# Tuning an antibody against a bacterial DUF4143 domain-containing protein

The surface this antibody Fv covers on a bacterial DUF4143 domain-containing protein has three parts: a loop rich in serine and threonine, the helix that follows it, and a second loop bearing a glutamate and a phenylalanine. All structures and binding effects here are predicted by computer, not measured at the bench.

Target sequence: MVNFILENAEGKVVGIEVKASSTVTGRDFKGLHALSEAIGKRFHRGIVLYTGTENIPFGKYLHALPVSYLWTYGTKKQNRK

Starting antibody: VH: QVQLKESGPGLVAPSQSLSITCTVSGFSLTRYNVNWVRQPPGKGLEWLGMIDIGGGTSYNSALKSRLSISKDNSKSQVFLKMNSLHTDDTARYYCARVSKMTADYWGQGTTLTVSS VL: DIQMTQSPASLSASVGETVTITCRASGNIDKWLAWYQQKQGKSPQLLVYYASRLADGVPSRFSGSGSGTQYSLKINSLQPEDFGSYYCQHSYDPERTFGGGTKLEIK

Structure prediction before any mutation:
């Protein structure tokens, strides 16, 4: 379901789904929501990486972000997280 | 300023095909997806389909066999084609920009009448 | 695909009243729902996205709520400019189905 799970030194978790499309649907977040329910307060963020261009926040915890973020990490990390 | 404007034939005979052009300005088709939506006279909104940045499409399943959406990024134009028209296709046709998974800017719409 | 059932189909209310319009999805859409307003003779305009977030420039008298399959749009202290039709739309699946609409008439 979730393609990647990242954990920092403090035990906080970021879940990442990857989608090869610039069309995002609410269903794309289903696995991230399930992860959030399973781990509770350890859940920091759920991210759908997609081929669109918008940084789309849905509240504090769910985002759709351009897949290009992966290779522009330093710049986008300061602007996006 | 974000603007969308639909242009179509106005009146078409049954069994013929429809071609409507959506011309956009104030944003790039390489950055935003575009919806097509129609509204029959006195009735509600009906989603027809969407074209994404990369040219990928999705369609209303009831109409999919008759619909085709394409675009020309360099001309800032999105095209809606619909085959095998019948009088039930009489409606106002809109294009709309997609942002945050919703239609945030809409054109004025263009009326298509399908009549003998 | 997910069907959207909107109620009431029409409704009359006076200026200053509070009204609520509801939308029910045939399956869980997990807050991936928007509300649109269409004034007579005009194109639709986005009011609410992600069930409860107001679009830019929308007055605070509008509020959206709900989760799962049940959603509501509430309009407090109705104004004359609120006359028109209201539509919900989900974005849970690629097929972005609208509700049937609610026509709001102000007495």
């Amino acid at each position: 379901m979730v393609n990647f799970i990242l954990e920092n030194a403090e035990g906080k978790v970021v879940g990442i789904e990857v989608k090869a499309s610039s069309t995002v649907t609410g269903r794309d977040f289903k696995g991230l929501h399930a992860l959030s329910e399973a781990i509770g307060k350890r859940f920091h963020r759920g991210i759908v990486l997609y081929t669109g261009t918008e940084n789309i926040p849905f509240g504090k915890y769910l985002h759709a972000l351009p897949v290009s973020y992966l290779w522009t990490y330093g710049t986008k990390k300061q602007n996006r997280k | 300023q974000v603007q969308l404007k639909e242009s179509g034939p106005g009146l078409v005979a049954p069994s013929q095909s429809l071609s409507i052009t959506c011309t956009v300005s104030g944003f790039s088709l390489t950055r935003y997806n575009v919806n097509w939506v129609r509204q029959p006279p006195g009735k509600g909104l009906e989603w027809l389909g969407m074209i994404d940045i990369g040219g990928g499409t999705s369609y209303n399943s009831a109409l999919k066999s008759r619909l085709s959406i394409s675009k020309d990024n360099s001309k800032s134009q999105v095209f809606l084609k619909m085959n095998s028209l019948h009088t039930d296709d009489t409606a106002r046709y809109y294009c709309a920009r997609v942002s945050k998974m919703t239609a945030d800017y809409w054109g004025q719409g263009t009326t298509l009448t399908v009549s003998s | 695909d997910i069907q959207m059932t909107q109620s009431p189909a029409s409704l009359s209310a006076s200026v200053g009243e509070t009204v609520t319009i509801t939308c029910r999805a045939s399956g869980n859409i997990d807050k991936w729902l928007a509300w649109y307003q269409q004034k007579q003779g005009k194109s639709p305009q986005l009011l609410v996205y992600y069930a409860s977030r107001l679009a830019d420039g929308v007055p605070s008298r509008f509020s959206g709520s709900g989760s799962g399959t049940q959603y509501s749009l509430k309009i407090n202290s109705l104004q004359p400019e609120d006359f028109g039709s209201y539509y919900c739309q989900h974005s849970y699946d690629p097929e972005r189905t609208f509700g049937g609409g609610t026509k709001l008439e102000i007495k």

H: and L: mark the antibody's heavy and light chains, and residues without a prefix are the target's. Numbering is sequential along each chain. Each round modifies the reference, the best design so far, and its substitutions are kept only if it scores above that reference.

## Round 1

What do H:Asn33Ser and H:Ile53Lys do in CDR-H1 and CDR-H2?

Result: The pair scores below the reference. The shorter serine loses asparagine's hydrogen bond to the Ser22 backbone and only grazes Thr23. Lysine still lies against Ser22 and Gly52 and bonds to Ser22. Elsewhere, the H:Lys100 backbone loses its bond to Glu54. Neither substitution can be blamed alone.

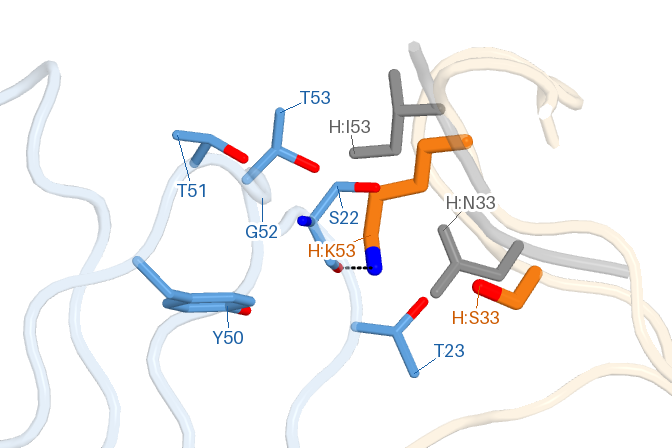
H:Asn33Ser and H:Ile53Lys near Ser22, Thr23 and Gly52, with old side chains gray, new ones orange and target residues blue. Each close-up shows one of several predicted models, with close polar atoms joined by dashes; the text follows the consensus of the predictions, so the two can differ.

## Round 2

How does H:Met101Leu fare in CDR-H3?

Result: It scores about level with the reference. Leucine keeps methionine's contacts with Val24 and Phe58 but not Thr25, suggesting that either hydrophobic side chain can serve here.

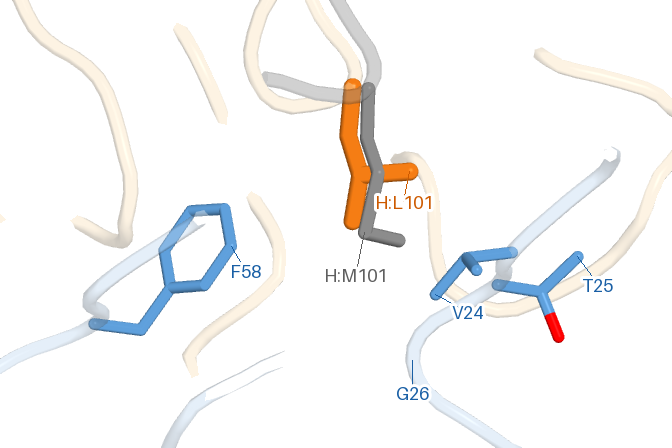
H:Met101Leu beside Val24, Thr25 and Phe58.

## Round 3

What happens when H:Ile53Thr joins L:Arg96Lys in CDR-L3?

Result: The score hardly moves. Threonine trades packing against Ser22 and Gly52 for a side-chain hydrogen bond to Ser22. Lysine drops arginine's bond to the Val24 backbone. The effects may be small or may cancel.

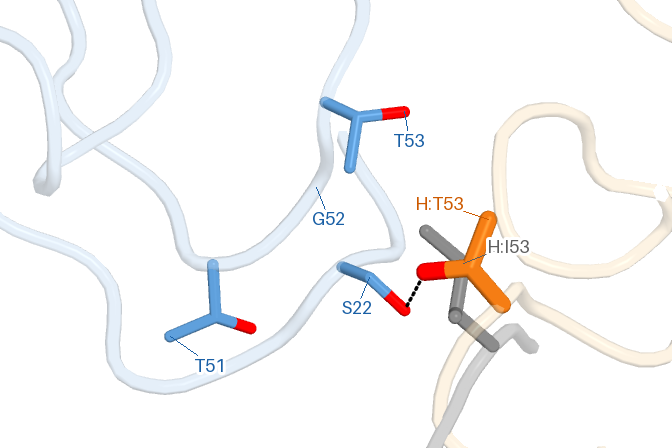
H:Ile53Thr near Ser22 and Gly52.

## Round 4

What follows from L:Asp30Leu in CDR-L1 and L:Pro94Thr in CDR-L3?

Result: This design scores above the reference, and both substitutions carry forward. Aspartate only brushes His33, whereas leucine rests against Lys30 and His33 on the helix. Threonine has less contact with Thr25 than proline does. Added nonpolar contact with the helix is a plausible cause, though the pairing leaves it unproven.

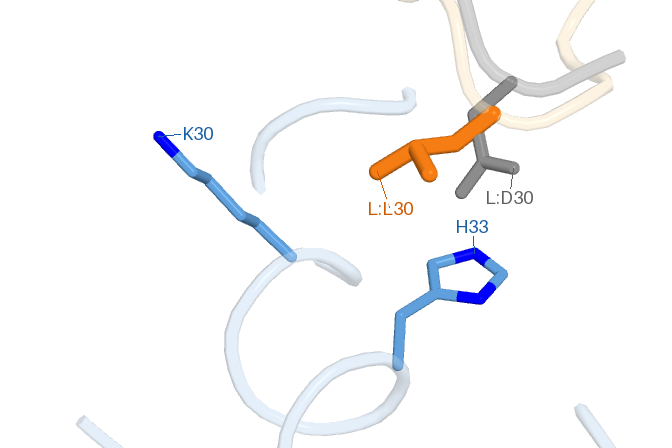
L:Asp30Leu beside Lys30 and His33.

## Round 5

Does H:Arg31Gln in CDR-H1 make a difference?

Result: The variant roughly ties with the reference. Both residues touch Thr53 and bond to it through their backbone, so the positive charge seems dispensable. L:Leu30 slips off Lys30 without evident cost.

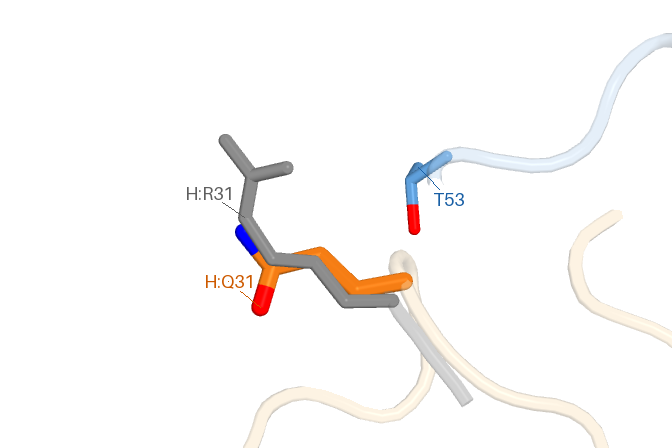
H:Arg31Gln next to Thr53.

## Round 6

What about L:Ser91Gln in CDR-L3?

Result: It scores about the same. This position bonds to Gly26 backbone to backbone, a link that the longer glutamine preserves.

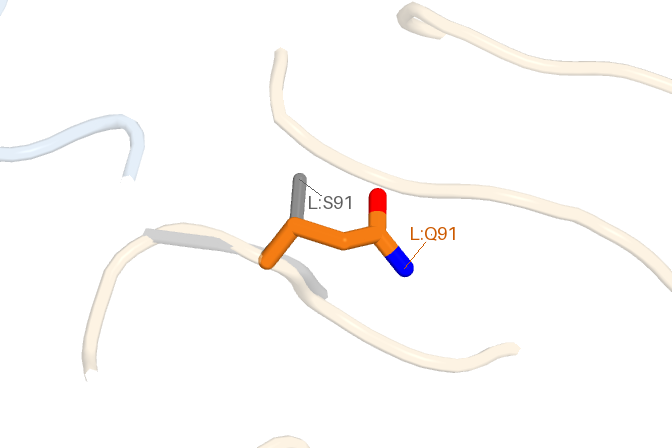
L:Ser91Gln, with no target residue close enough to be drawn.

## Round 7

How do two tyrosine replacements, H:Tyr32His and L:Tyr92Ile, play out?

Result: Together they score below the reference. In CDR-H1, histidine maintains the contact with Glu54. In CDR-L3, isoleucine still touches Gly26 and Arg27 but loses the backbone bond to Gly26. L:Leu30 also leaves Lys30. A poorer fit at the start of the helix may be responsible.

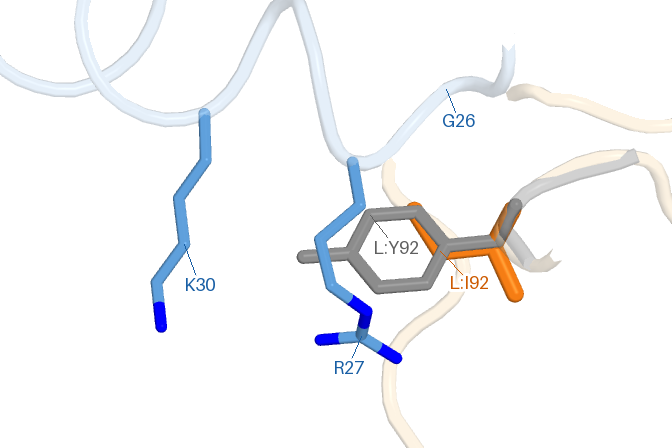
L:Tyr92Ile near Gly26, Arg27 and Lys30.

## Round 8

What do L:Leu30Gln and L:Trp32Ile bring to CDR-L1?

Result: The score falls below the reference. Glutamine hydrogen-bonds to His33 but gives up Lys30, while isoleucine keeps Phe58 and loses tryptophan's contacts with Gly26 and Phe29. New bonds elsewhere, to the Asn55 and Gly59 backbones, apparently do not compensate. The cost could come from either substitution.

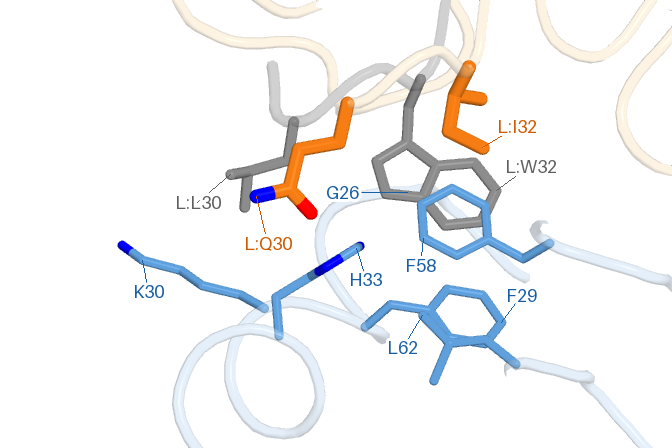
L:Leu30Gln and L:Trp32Ile among Gly26, Phe29, Lys30, His33 and Phe58.

## Round 9

Where do H:Tyr32Pro and H:Asp52Ser leave the design?

Result: It scores below the reference. Proline has no lasting contact with Glu54, and neighbouring H:Arg31 loses its backbone bond to Thr53, perhaps because proline constrains the loop. In CDR-H2, serine fails to reproduce aspartate's hydrogen bonds to Ser22 and Thr23, whose hydroxyls are natural partners for a carboxylate. Either loss could matter.

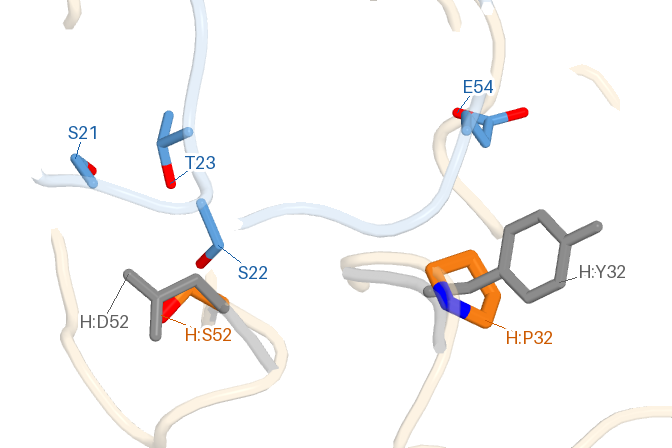
H:Tyr32Pro and H:Asp52Ser with Ser22, Thr23 and Glu54.

## Round 10

What is the effect of L:Arg53Asn in CDR-L2?

Result: The score stays near the reference. Both polar side chains merely skim Phe58 and Gly59, so little is exchanged.

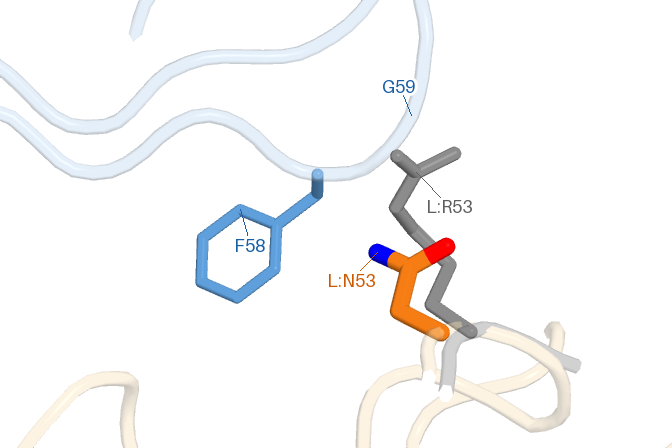
L:Arg53Asn near Phe58 and Gly59.

## Round 11

How does CDR-L3 respond to L:Tyr92Asp and L:Thr94Asn?

Result: The variant scores far below the reference. It cannot be placed reliably on the target, so contacts offer no explanation. Removing the ring that lies against Gly26 and Arg27 is one possible cause.

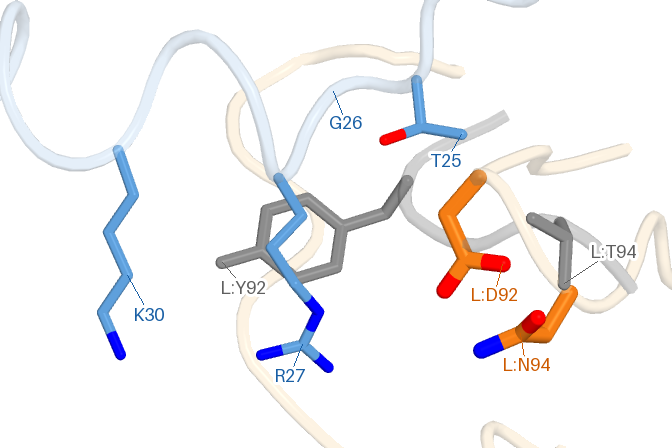
L:Tyr92Asp and L:Thr94Asn laid onto the reference's pose, near Thr25, Gly26 and Arg27.

## Round 12

What comes of combining H:Ile53Ala with L:Arg53Ile?

Result: The combination scores above the reference and replaces it. H:Ala53 gives up packing against Ser22, but its backbone and that of H:Gly54 now bond to that serine. L:Ile53 settles against Phe58, which arginine scarcely reaches. A closer CDR-H2 fit and hydrophobic cover for the ring may both contribute.

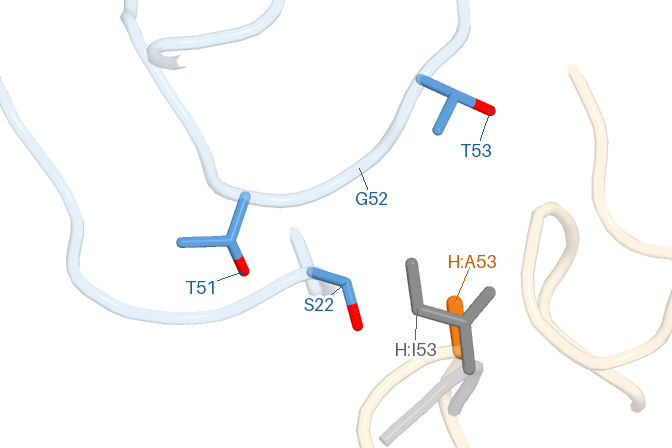
H:Ile53Ala near Ser22 and Gly52.

## Round 13

What if the framework substitution L:Tyr49Ser accompanies L:Tyr92Arg?

Result: The score lands far below the reference. Serine abandons tyrosine's contact with Phe58. Arginine keeps the backbone bonds to Gly26 and Arg27 but puts a positive charge beside Arg27, where repulsion is likely. The antibody shifts on the target, and H:Asp52 and H:Ala53 lose their bonds to Ser22.

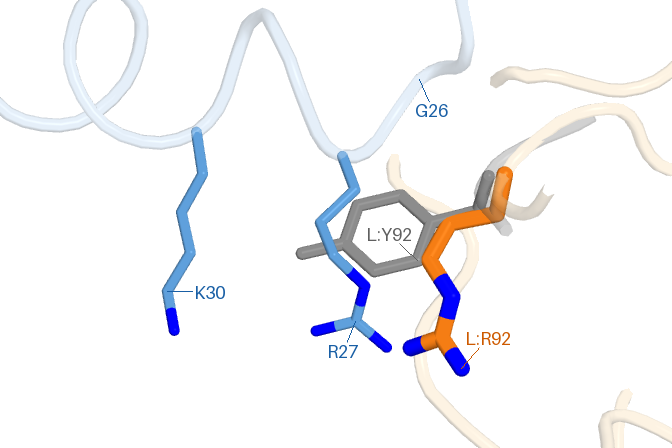
L:Tyr92Arg beside Gly26, Arg27 and Lys30.

## Round 14

And how does L:Tyr92Arg fare with L:Ser91Leu?

Result: This pair also scores far below the reference. Both positions keep their backbone bonds to the helix, though H:Gly54 loses its bond to Ser22. Arginine again sits near Arg27, strengthening the suspicion that a positive charge is a poor replacement for the ring.

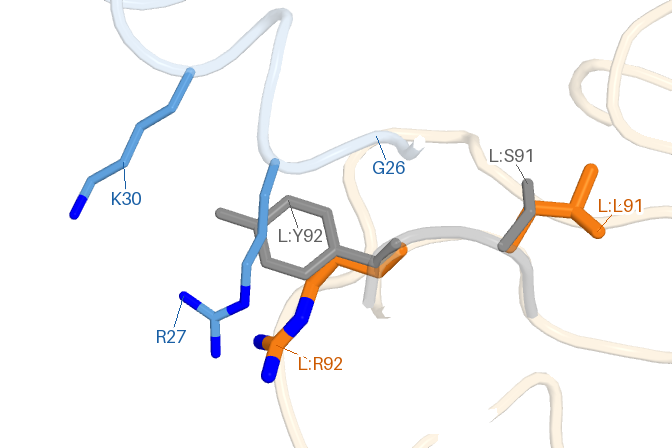
L:Ser91Leu and L:Tyr92Arg near Gly26 and Arg27.

## Round 15

What does L:Thr94Ser change?

Result: It scores on a par with the reference. Either residue makes only glancing contact with Thr25, so threonine's methyl group seems to add little.

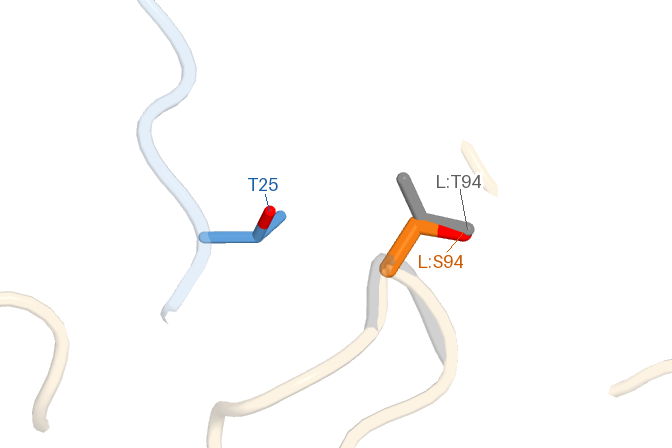
L:Thr94Ser next to Thr25.

## Round 16

How do H:Ala53Val and L:Tyr92Ser perform together?

Result: They score far below the reference. Valine adds packing against Ser22, but H:Asp52 and H:Gly54 lose their bonds to it. L:Ser92 lacks tyrosine's packing against Gly26 and Arg27, as well as the backbone bond to Gly26. Both sites may share the cost.

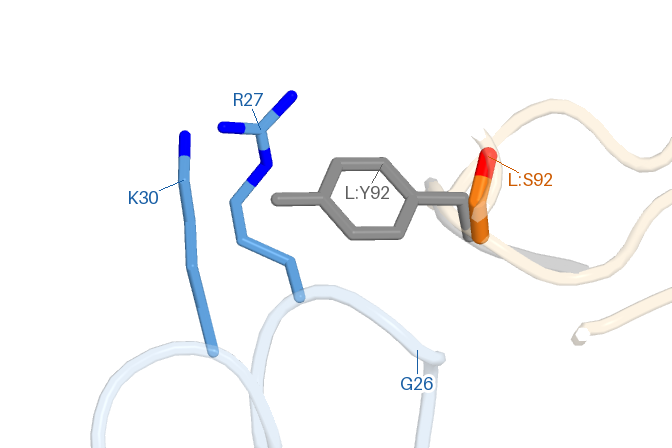
L:Tyr92Ser near Gly26, Arg27 and Lys30.

## Round 17

What does L:Trp32Ser do on its own?

Result: It scores above the reference and is kept. Tryptophan touches Gly26, Phe29, Phe58 and Leu62 and bonds to His33, while serine retains only Phe58. Elsewhere, L:Leu30 regains Lys30, H:Asp52 bonds to the Thr23 backbone, and H:Met101 takes over Ile56 from H:Lys100. H:Asn33 and H:Ala53 lose their bonds to Ser22. Less bulk may let the antibody settle differently, but the contacts do not clearly explain the gain.

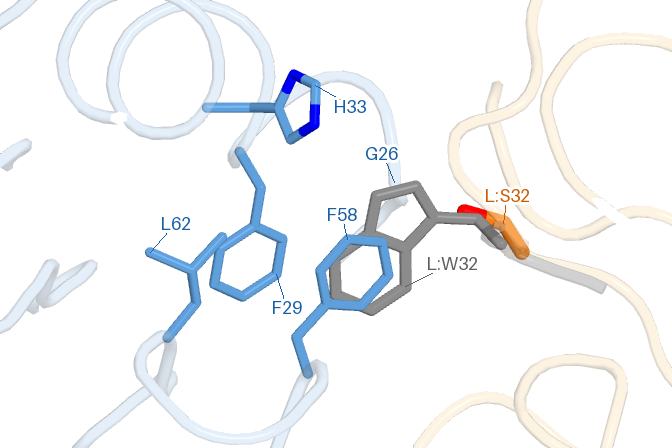
L:Trp32Ser among Gly26, Phe29, His33, Phe58 and Leu62.

## What this target wants

The best design comes from round 17 and scores far above the start, with a confidently predicted interface. It carries H:Ile53Ala, L:Asp30Leu, L:Trp32Ser, L:Arg53Ile and L:Pro94Thr.

Final antibody: VH: QVQLKESGPGLVAPSQSLSITCTVSGFSLTRYNVNWVRQPPGKGLEWLGMIDAGGGTSYNSALKSRLSISKDNSKSQVFLKMNSLHTDDTARYYCARVSKMTADYWGQGTTLTVSS VL: DIQMTQSPASLSASVGETVTITCRASGNILKSLAWYQQKQGKSPQLLVYYASILADGVPSRFSGSGSGTQYSLKINSLQPEDFGSYYCQHSYDTERTFGGGTKLEIK

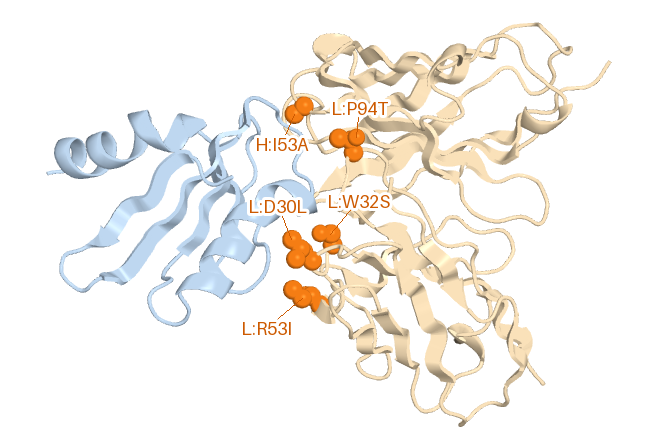
The final complex, with the target pale blue, the antibody pale orange and side chains that differ from the start as orange spheres.

At the helix, the predictions favor an aromatic L:Tyr92 against Gly26 and Arg27, supported by backbone bonds from L:Ser91 and L:Tyr92 and a salt bridge from L:Asp93 to Arg27. Every design that replaces this tyrosine scores lower, although each has a second substitution.

Around His33 and Phe58, they favor designs with aliphatic L:Leu30 and L:Ile53, each introduced as half of a pair, beside a small L:Ser32, the only gain isolated to one substitution. H:Met101, or a leucine there, spans Val24 and Phe58.

On the polar loop residues, the favored design keeps the H:Asp52 carboxylate at Ser22 and Thr23, next to a small H:Ala53, while H:Tyr32, H:Ser99 and the H:Lys100 backbone meet Glu54. H:Arg31, L:Ser91 and L:Thr94 each tolerate another polar residue.

The predictions argue against losing the L:Tyr92 ring, placing a positive charge beside Arg27, or stripping hydrogen bonds from both target loops at once.